A glutamate on one helix of the target, the At2g35280-like TPR domain-containing protein from Brassica, placed a negative charge beside a patch of hydrophobic side chains. A 94-residue minibinder was modelled against this site. All structures and binding effects described here were predicted by computation, not measured.

Target: MVERPNISYGYGRMMESLLASNNLDAHYVKGMCEYFDLGNPVLGLYHLRIASKGAHKEAKYLYGVLLMATGMISKGKKILSKLTEDIGLESVETSWDNVQASLSHLTVEMKEVYVDSLISMEPELNCHPPGVNTVCYKCYHAYLMTEFFEMALGLNPAPAAA

Starting binder: SLDRFERENSNPDEVTPEQLIERVEEVIEIARTIRDRRKAGKFEAKLRELLEILRSDPTDEERRRVFVILVALAILIRFKAAVSAAEAAADAAA

That glutamate, Glu150, formed salt bridges with binder Lys39 in helix 3 and Lys80 in helix 4. Helix 4 supplied most of the interface, lying across target residues including Met110, Val115, Leu118, Phe149 and Leu153. Below, residues numbered above 100 belong to the target and all others to the binder. Each mutant was made from, and compared with, the best design so far, called the incumbent.

## Mutant 1

Arginine 65 was changed to lysine, leucine 73 to tyrosine and valine 83 to tryptophan. Leu73 had rested against Leu153, while Arg65 grazed Glu109 and Val83 grazed Pro129 and Pro130. Predicted affinity decreased sharply. Trp83 reached Cys139 and Tyr143, but the binder shifted, and Ala72 left Met110 and Phe149. The added rings may have displaced helix 4.

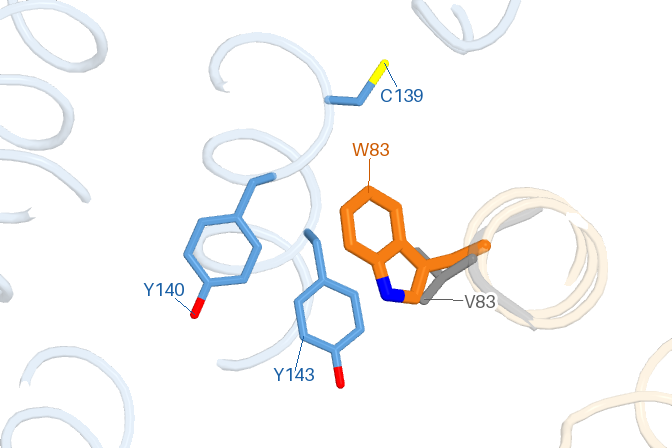
Valine 83 (gray, overlaid on the new pose) to tryptophan (orange), with target Cys139, Tyr140 and Tyr143 (blue). In every panel, a dashed line is a polar contact in that particular model; the text counts only contacts that most of the models share.

## Mutant 2

Leucine 76 to phenylalanine was paired with phenylalanine 79 to tyrosine. Leu76 had contacted Thr146 and Glu150, and Phe79 had contacted Leu125, Ala142 and Thr146. A large decrease in predicted affinity followed. Phe76 found hydrophobic partners, but the binder moved and Tyr79 only brushed Leu125 and Asn126, suggesting that the larger pair fitted poorly.

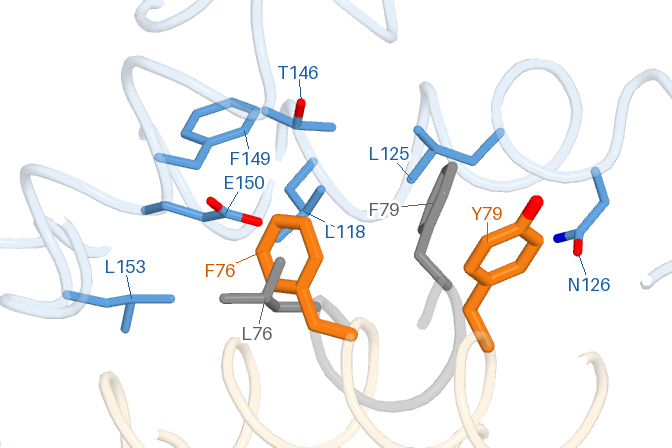
Leucine 76 to phenylalanine and phenylalanine 79 to tyrosine, with target Leu118, Leu125, Thr146 and Phe149.

## Mutant 3

The substitutions were alanine 72 to isoleucine and glutamate 87 to arginine. Ala72 had nestled among Met110, Phe149 and Leu153; Glu87 had skimmed Pro130. Predicted affinity decreased. Ile72 traded Leu153 for Val115, Arg87 made no lasting contact, and Lys46 lost its hydrogen bond to the Leu153 backbone. Position 72 possibly lacked room for a branched side chain.

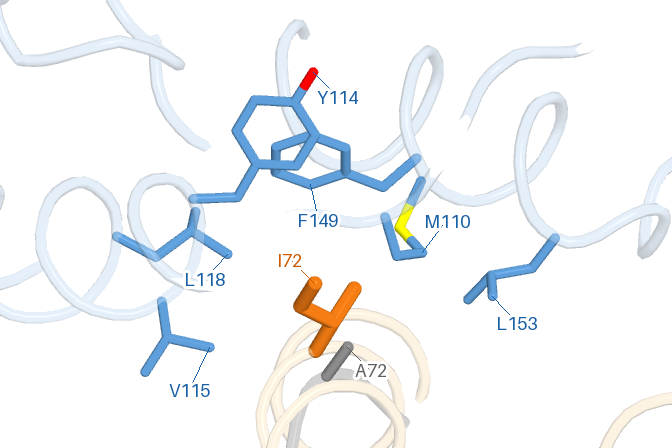
Alanine 72 to isoleucine, with target Met110, Val115, Phe149 and Leu153.

## Mutant 4

Valine 71, which lay against Val115, was changed to methionine, and valine 83, at the edge of Pro129 and Pro130, to arginine. Predicted affinity increased, and both were carried forward. Met71 kept Val115, Arg83 only grazed the His128 to Pro130 loop, and new packing joined Val68 to Lys111 and Ala82 to Leu125. The flexible side chains may have let the helix settle better, though their own contacts explained little.

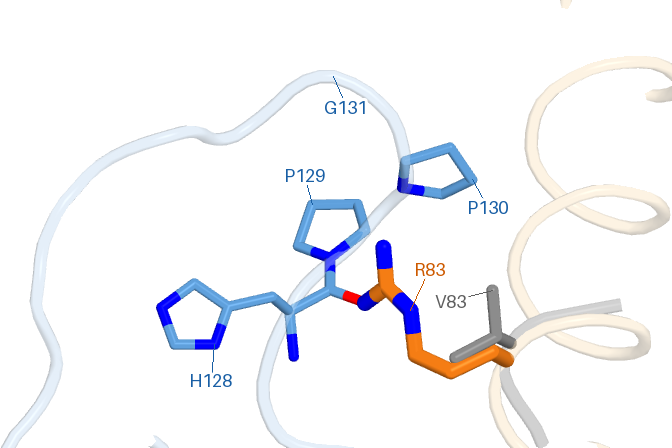
Valine 83 to arginine, with target His128, Pro129 and Pro130.

## Mutant 5

This mutant combined leucine 76 to tyrosine with glutamate 87 to tyrosine. The leucine had touched Thr146 and Glu150, the glutamate only the fringe of Pro130. Predicted affinity fell far below the incumbent's. Tyr76 hydrogen-bonded to Glu150, while Lys39 and Lys80 lost their salt bridges to it. The hydroxyl was probably a poor replacement for those charged partners.

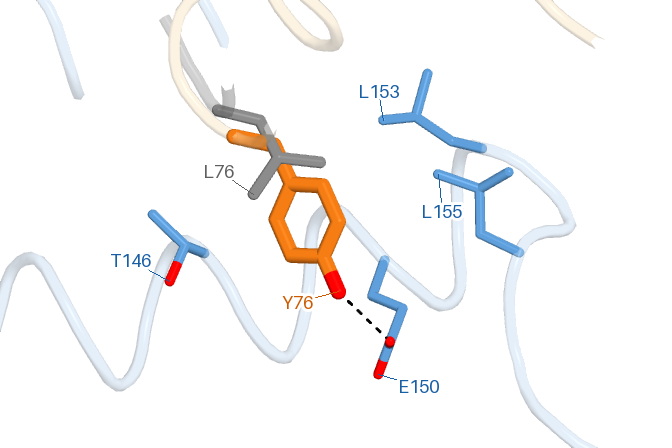
Leucine 76 to tyrosine, with target Thr146, Glu150 and Leu155.

## Mutant 6

Proline 12, a loop residue grazing Glu112, was changed to glycine, and valine 68, which covered Met110, Lys111 and Glu112, to serine. The result was a decrease in predicted affinity. Ser68 merely brushed Val115, and Ala72 lost Met110 and Leu153. A small polar residue likely left this end of the helix undersupported, although a looser loop could also have contributed.

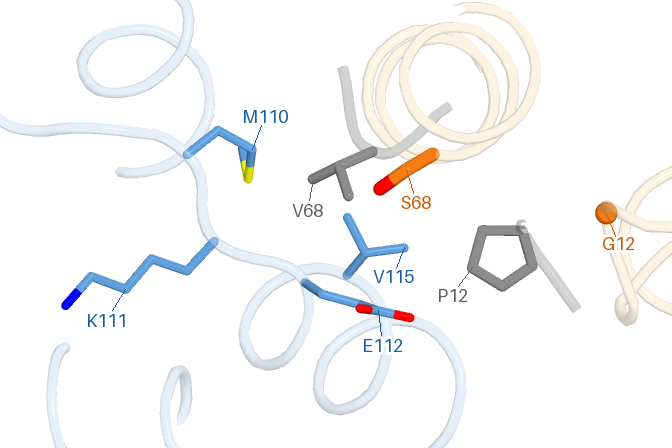
Valine 68 to serine and proline 12 to glycine, with target Met110, Lys111, Glu112 and Val115.

## Mutant 7

Leucine 2 to tryptophan and alanine 82 to leucine enlarged residues that had touched Ile119 and Leu125, respectively. Predicted affinity decreased. Both kept their partners and Trp2 added Pro123, but Ile75 lost Ile119 and Lys46 lost its bond to Leu153. Bulk at the periphery may have disturbed more central contacts.

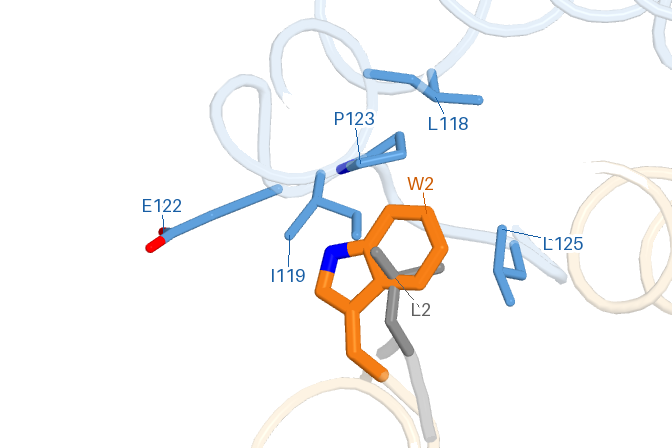
Leucine 2 to tryptophan, with target Ile119 and Pro123.

## Mutant 8

Phenylalanine 79 was changed to glutamate and arginine 83 to lysine. The ring had sat among Pro123, Leu125, Ala142 and Thr146, with Arg83 loosely beside the His128 loop. Predicted affinity dropped steeply, and the binder could not be placed reliably. Putting a carboxylate into largely nonpolar surroundings seemed the likelier cause.

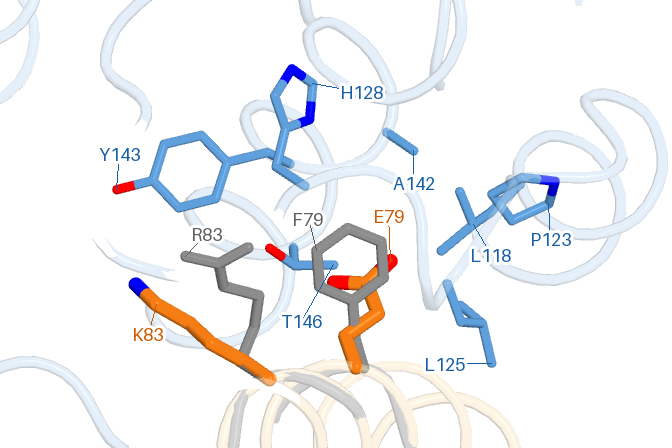
Phenylalanine 79 to glutamate and arginine 83 to lysine, overlaid on the earlier pose, with target Pro123, Leu125, His128 and Thr146.

## Mutant 9

Alanine 72, enclosed by Met110, Phe149 and Leu153, was changed to arginine, again alongside arginine 83 to lysine. The decrease in predicted affinity was large, and no dependable binding mode emerged. A long, charged side chain presumably could not fit the hydrophobic space around position 72, though the lysine was not cleared of blame.

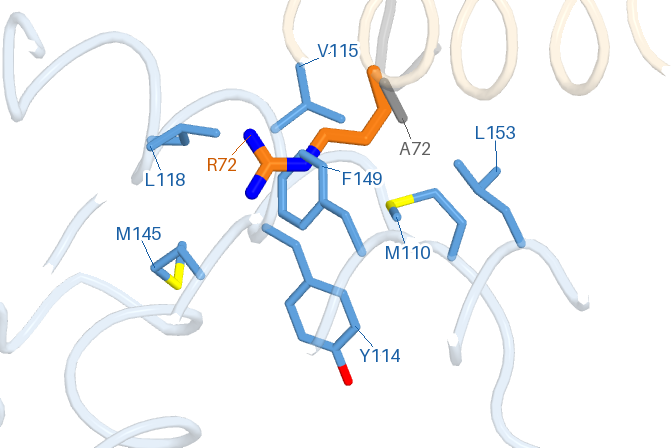
Alanine 72 to arginine, overlaid on the earlier pose, with target Met110, Phe149 and Leu153.

## Mutant 10

The substitutions were lysine 39 to arginine, isoleucine 69 to asparagine and alanine 86 to glutamate. Lys39 had paired with Glu150, Ile69 had grazed Leu153, and Ala86 had lacked a steady partner. Predicted affinity increased, making this the incumbent. In a shifted pose, Arg39 bridged both Glu147 and Glu150, Asn69 leaned on Leu153, and Glu86 met Leu125 and hydrogen-bonded to the Asn126 backbone. Arginine's broad charged group plausibly suited the neighbouring glutamates, but any of the three could have helped.

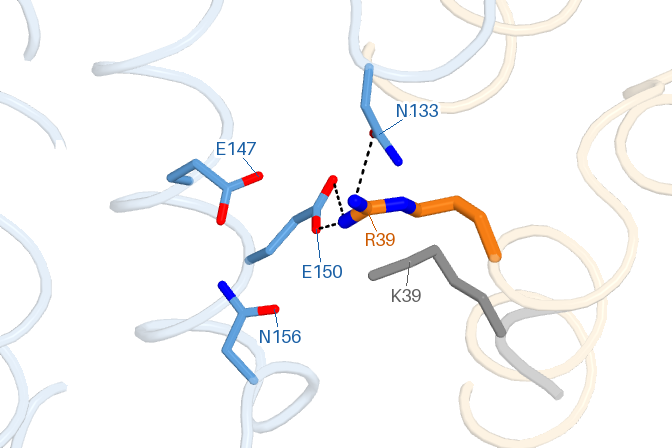
Lysine 39 to arginine, with target Glu147 and Glu150.

## Mutant 11

Phenylalanine 43, in helix 3 against Glu150 and Leu155, was changed to tyrosine, and lysine 80, by now only skimming Thr146 and Glu150, to glutamine. Together they increased predicted affinity and were kept. Tyr43 preserved the ring's packing and added a hydrogen bond to Glu150. Lys42 gained a salt bridge to Glu150 and a hydrogen bond to Asn156, and Arg83 bonded to the Thr134 backbone. This richer polar network probably accounted for the gain.

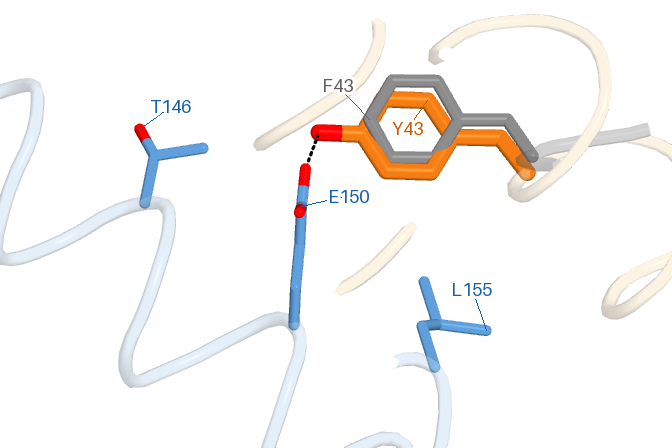
Phenylalanine 43 to tyrosine, with target Thr146, Glu150 and Leu155.

## Mutant 12

Leucine 2 to valine accompanied valine 68 to isoleucine. Leu2 had touched Ile119, and Val68 had spanned Met110 to Glu112. Predicted affinity was essentially unchanged, so the incumbent stayed. Val2 had no steady partner, while Ile68 retained Met110 and Lys111. The contact at position 2 appeared dispensable, and position 68 tolerant of a similar hydrophobic residue.

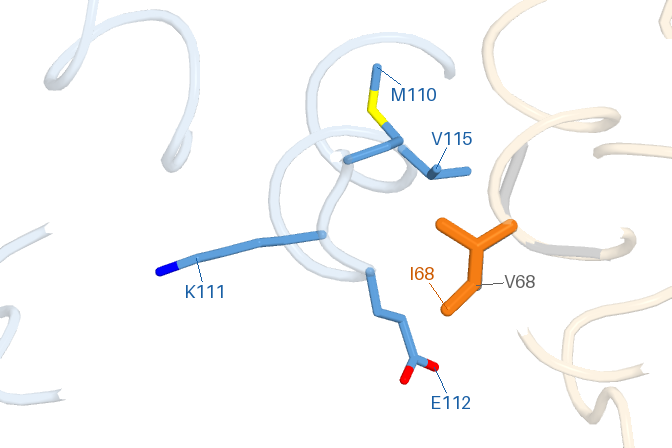
Valine 68 to isoleucine, with target Met110, Lys111 and Glu112.

## Mutant 13

Arginine 39, the partner of Glu147 and Glu150, was changed to asparagine, and leucine 76, now against Phe149, to phenylalanine. Predicted affinity decreased greatly. Phe76 touched Leu118, Thr146, Phe149 and Leu153, but Asn39 made no lasting contact. The short, neutral amide apparently could not stand in for the salt bridges, and the ring may have carried its own cost.

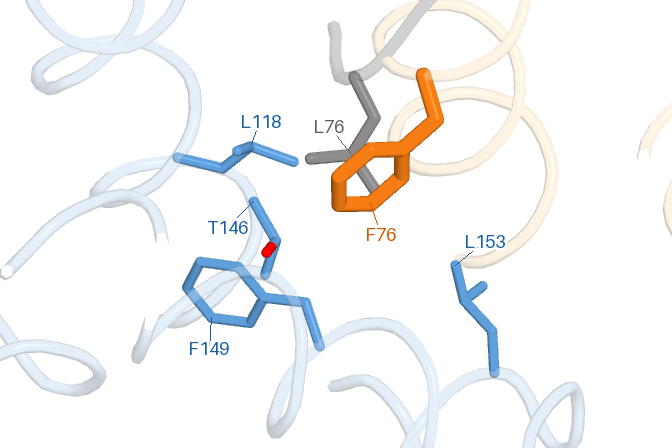
Leucine 76 to phenylalanine, with target Leu118, Thr146, Phe149 and Leu153.

## Mutant 14

Two reversions, asparagine 69 to isoleucine and methionine 71 to valine, joined phenylalanine 79 to arginine. The outgoing residues had contacted Leu153, Val115 and the Met121 to Pro123 stretch, respectively. Predicted affinity declined. The reverted positions kept their partners, while Arg79 hydrogen-bonded to the backbones of Leu118 and Met121, and Lys42 lost Glu150. Those new bonds perhaps failed to repay the lost aromatic packing.

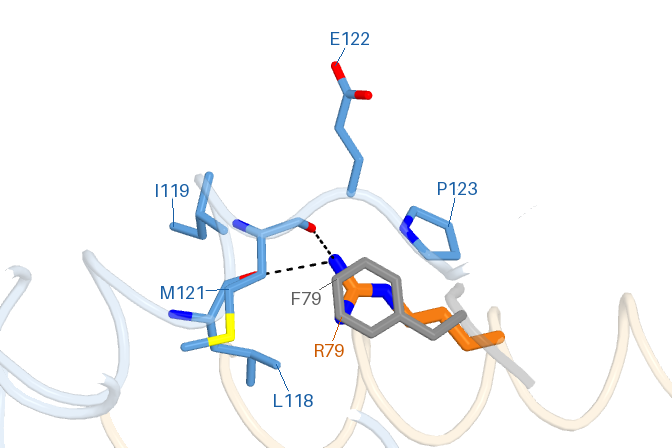
Phenylalanine 79 to arginine, with target Leu118, Met121, Glu122 and Pro123.

## Mutant 15

Asparagine 69 was changed to glycine, leucine 76 to arginine and arginine 78 to glutamate. Asn69 had rested on Leu153 and Leu76 on Phe149, while Arg78 brushed Met121 to Pro123. There was a severe decrease in predicted affinity, with no trustworthy pose. Burying a charge at position 76 was a likely cause, and glycine may have weakened the helix.

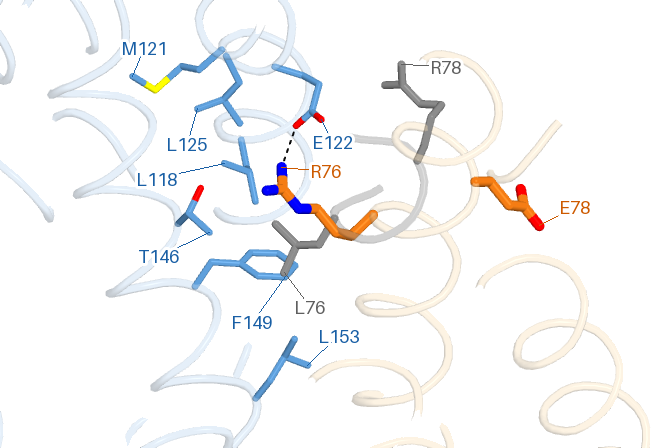
Leucine 76 to arginine and arginine 78 to glutamate, with target Met121, Glu122 and Phe149.

## Mutant 16

This mutant carried alanine 72 to tryptophan, glutamate 86 to methionine and glutamate 87 to leucine. Ala72 had touched Met110, Glu86 had engaged Leu125, Asn126 and Pro130, and Glu87 had skimmed Pro130 to Val132. Predicted affinity fell sharply, leaving the binder's placement uncertain. Tryptophan was probably too large, and a methionine side chain could not be expected to keep the bond to Asn126.

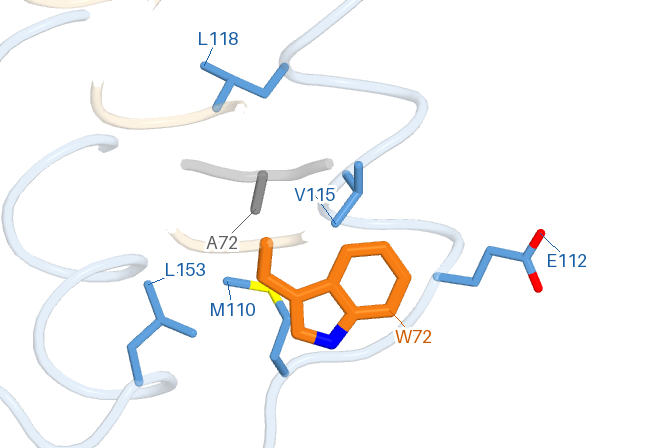
Alanine 72 to tryptophan, with target Met110, Val115, Leu118 and Leu153.

## Mutant 17

Arginine 65, by now salt-bridged to Glu109, was changed to lysine, and leucine 76, on Phe149, to phenylalanine. Predicted affinity decreased. Lys65 preserved the bridge and Phe76 again broadened its packing, but Arg39 lost Glu147 and the Tyr43 ring came away from Glu150. Suspicion therefore fell on phenylalanine, whose bulk may have unsettled the nearby polar network.

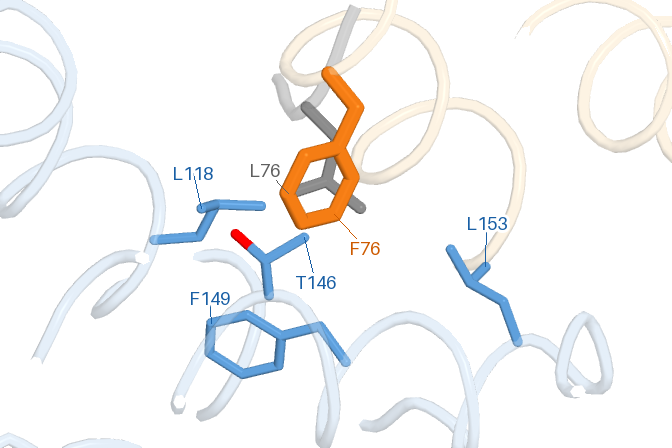
Leucine 76 to phenylalanine, beside target Leu118, Thr146, Phe149 and Leu153.

## Mutant 18

The substitutions were alanine 72 to valine, glutamine 80 to asparagine and arginine 83 to tyrosine. Ala72 had contacted Met110, Gln80 had grazed Thr146, and Arg83 had bonded to the Thr134 backbone. A decrease in predicted affinity resulted. Val72 touched more of the hydrophobic patch, and Tyr83 exchanged the hydrogen bond for packing against Leu125 and Cys139. Crowding at position 72 or the lost bond may have outweighed these additions.

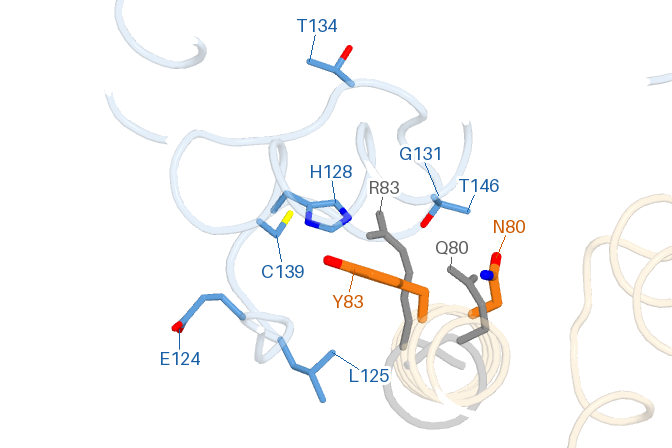
Arginine 83 to tyrosine and glutamine 80 to asparagine, with target Leu125, Thr134, Cys139 and Thr146.

## Final design

Mutant 11 was the best overall, with a confidently modelled interface and a predicted affinity far above that of the start. It carried Arg39, Tyr43, Asn69, Met71, Gln80, Arg83 and Glu86.

Final binder: SLDRFERENSNPDEVTPEQLIERVEEVIEIARTIRDRRRAGKYEAKLRELLEILRSDPTDEERRRVFVNLMALAILIRFQAARSAEEAAADAAA

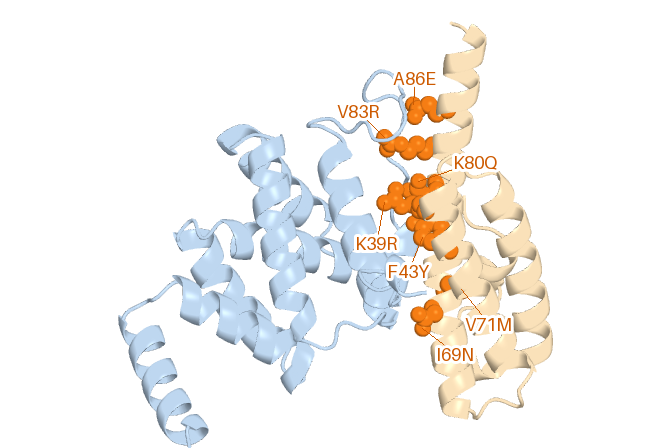
The final complex, with the target in pale blue, the binder in pale orange and side chains that differ from the start as orange spheres.

## What the predictions favored

Because substitutions were never tested singly, preferences at individual positions remained inferences. The predictions favored a hydrophobic face of modest bulk on helix 4: valine or isoleucine at 68 against Met110, Met71 on Val115, a small alanine at 72, Leu73 on Leu153, Ile75 on Leu118 and Ile119, Leu76 on Phe149, and Phe79 beside Met121 to Pro123.

Around that face they favored polar partners. On helix 3, Arg39 and Lys42 supplied positive charge and Tyr43 a hydroxyl for Glu150, with Arg39 also reaching Glu147 and Lys46 bonding to the Leu153 backbone. On helix 4, a basic residue at 65 met Glu109, and the long polar side chains of Arg83 and Glu86 reached the backbone of a target loop.

The predictions disfavored mutants with anything larger than alanine at 72, an aromatic or charged residue at 76, a more polar residue at 79, serine at 68 or asparagine at 39. Larger side chains often gained contacts while predicted affinity decreased, so preserving the fit of the whole interface appeared to matter more than adding local packing.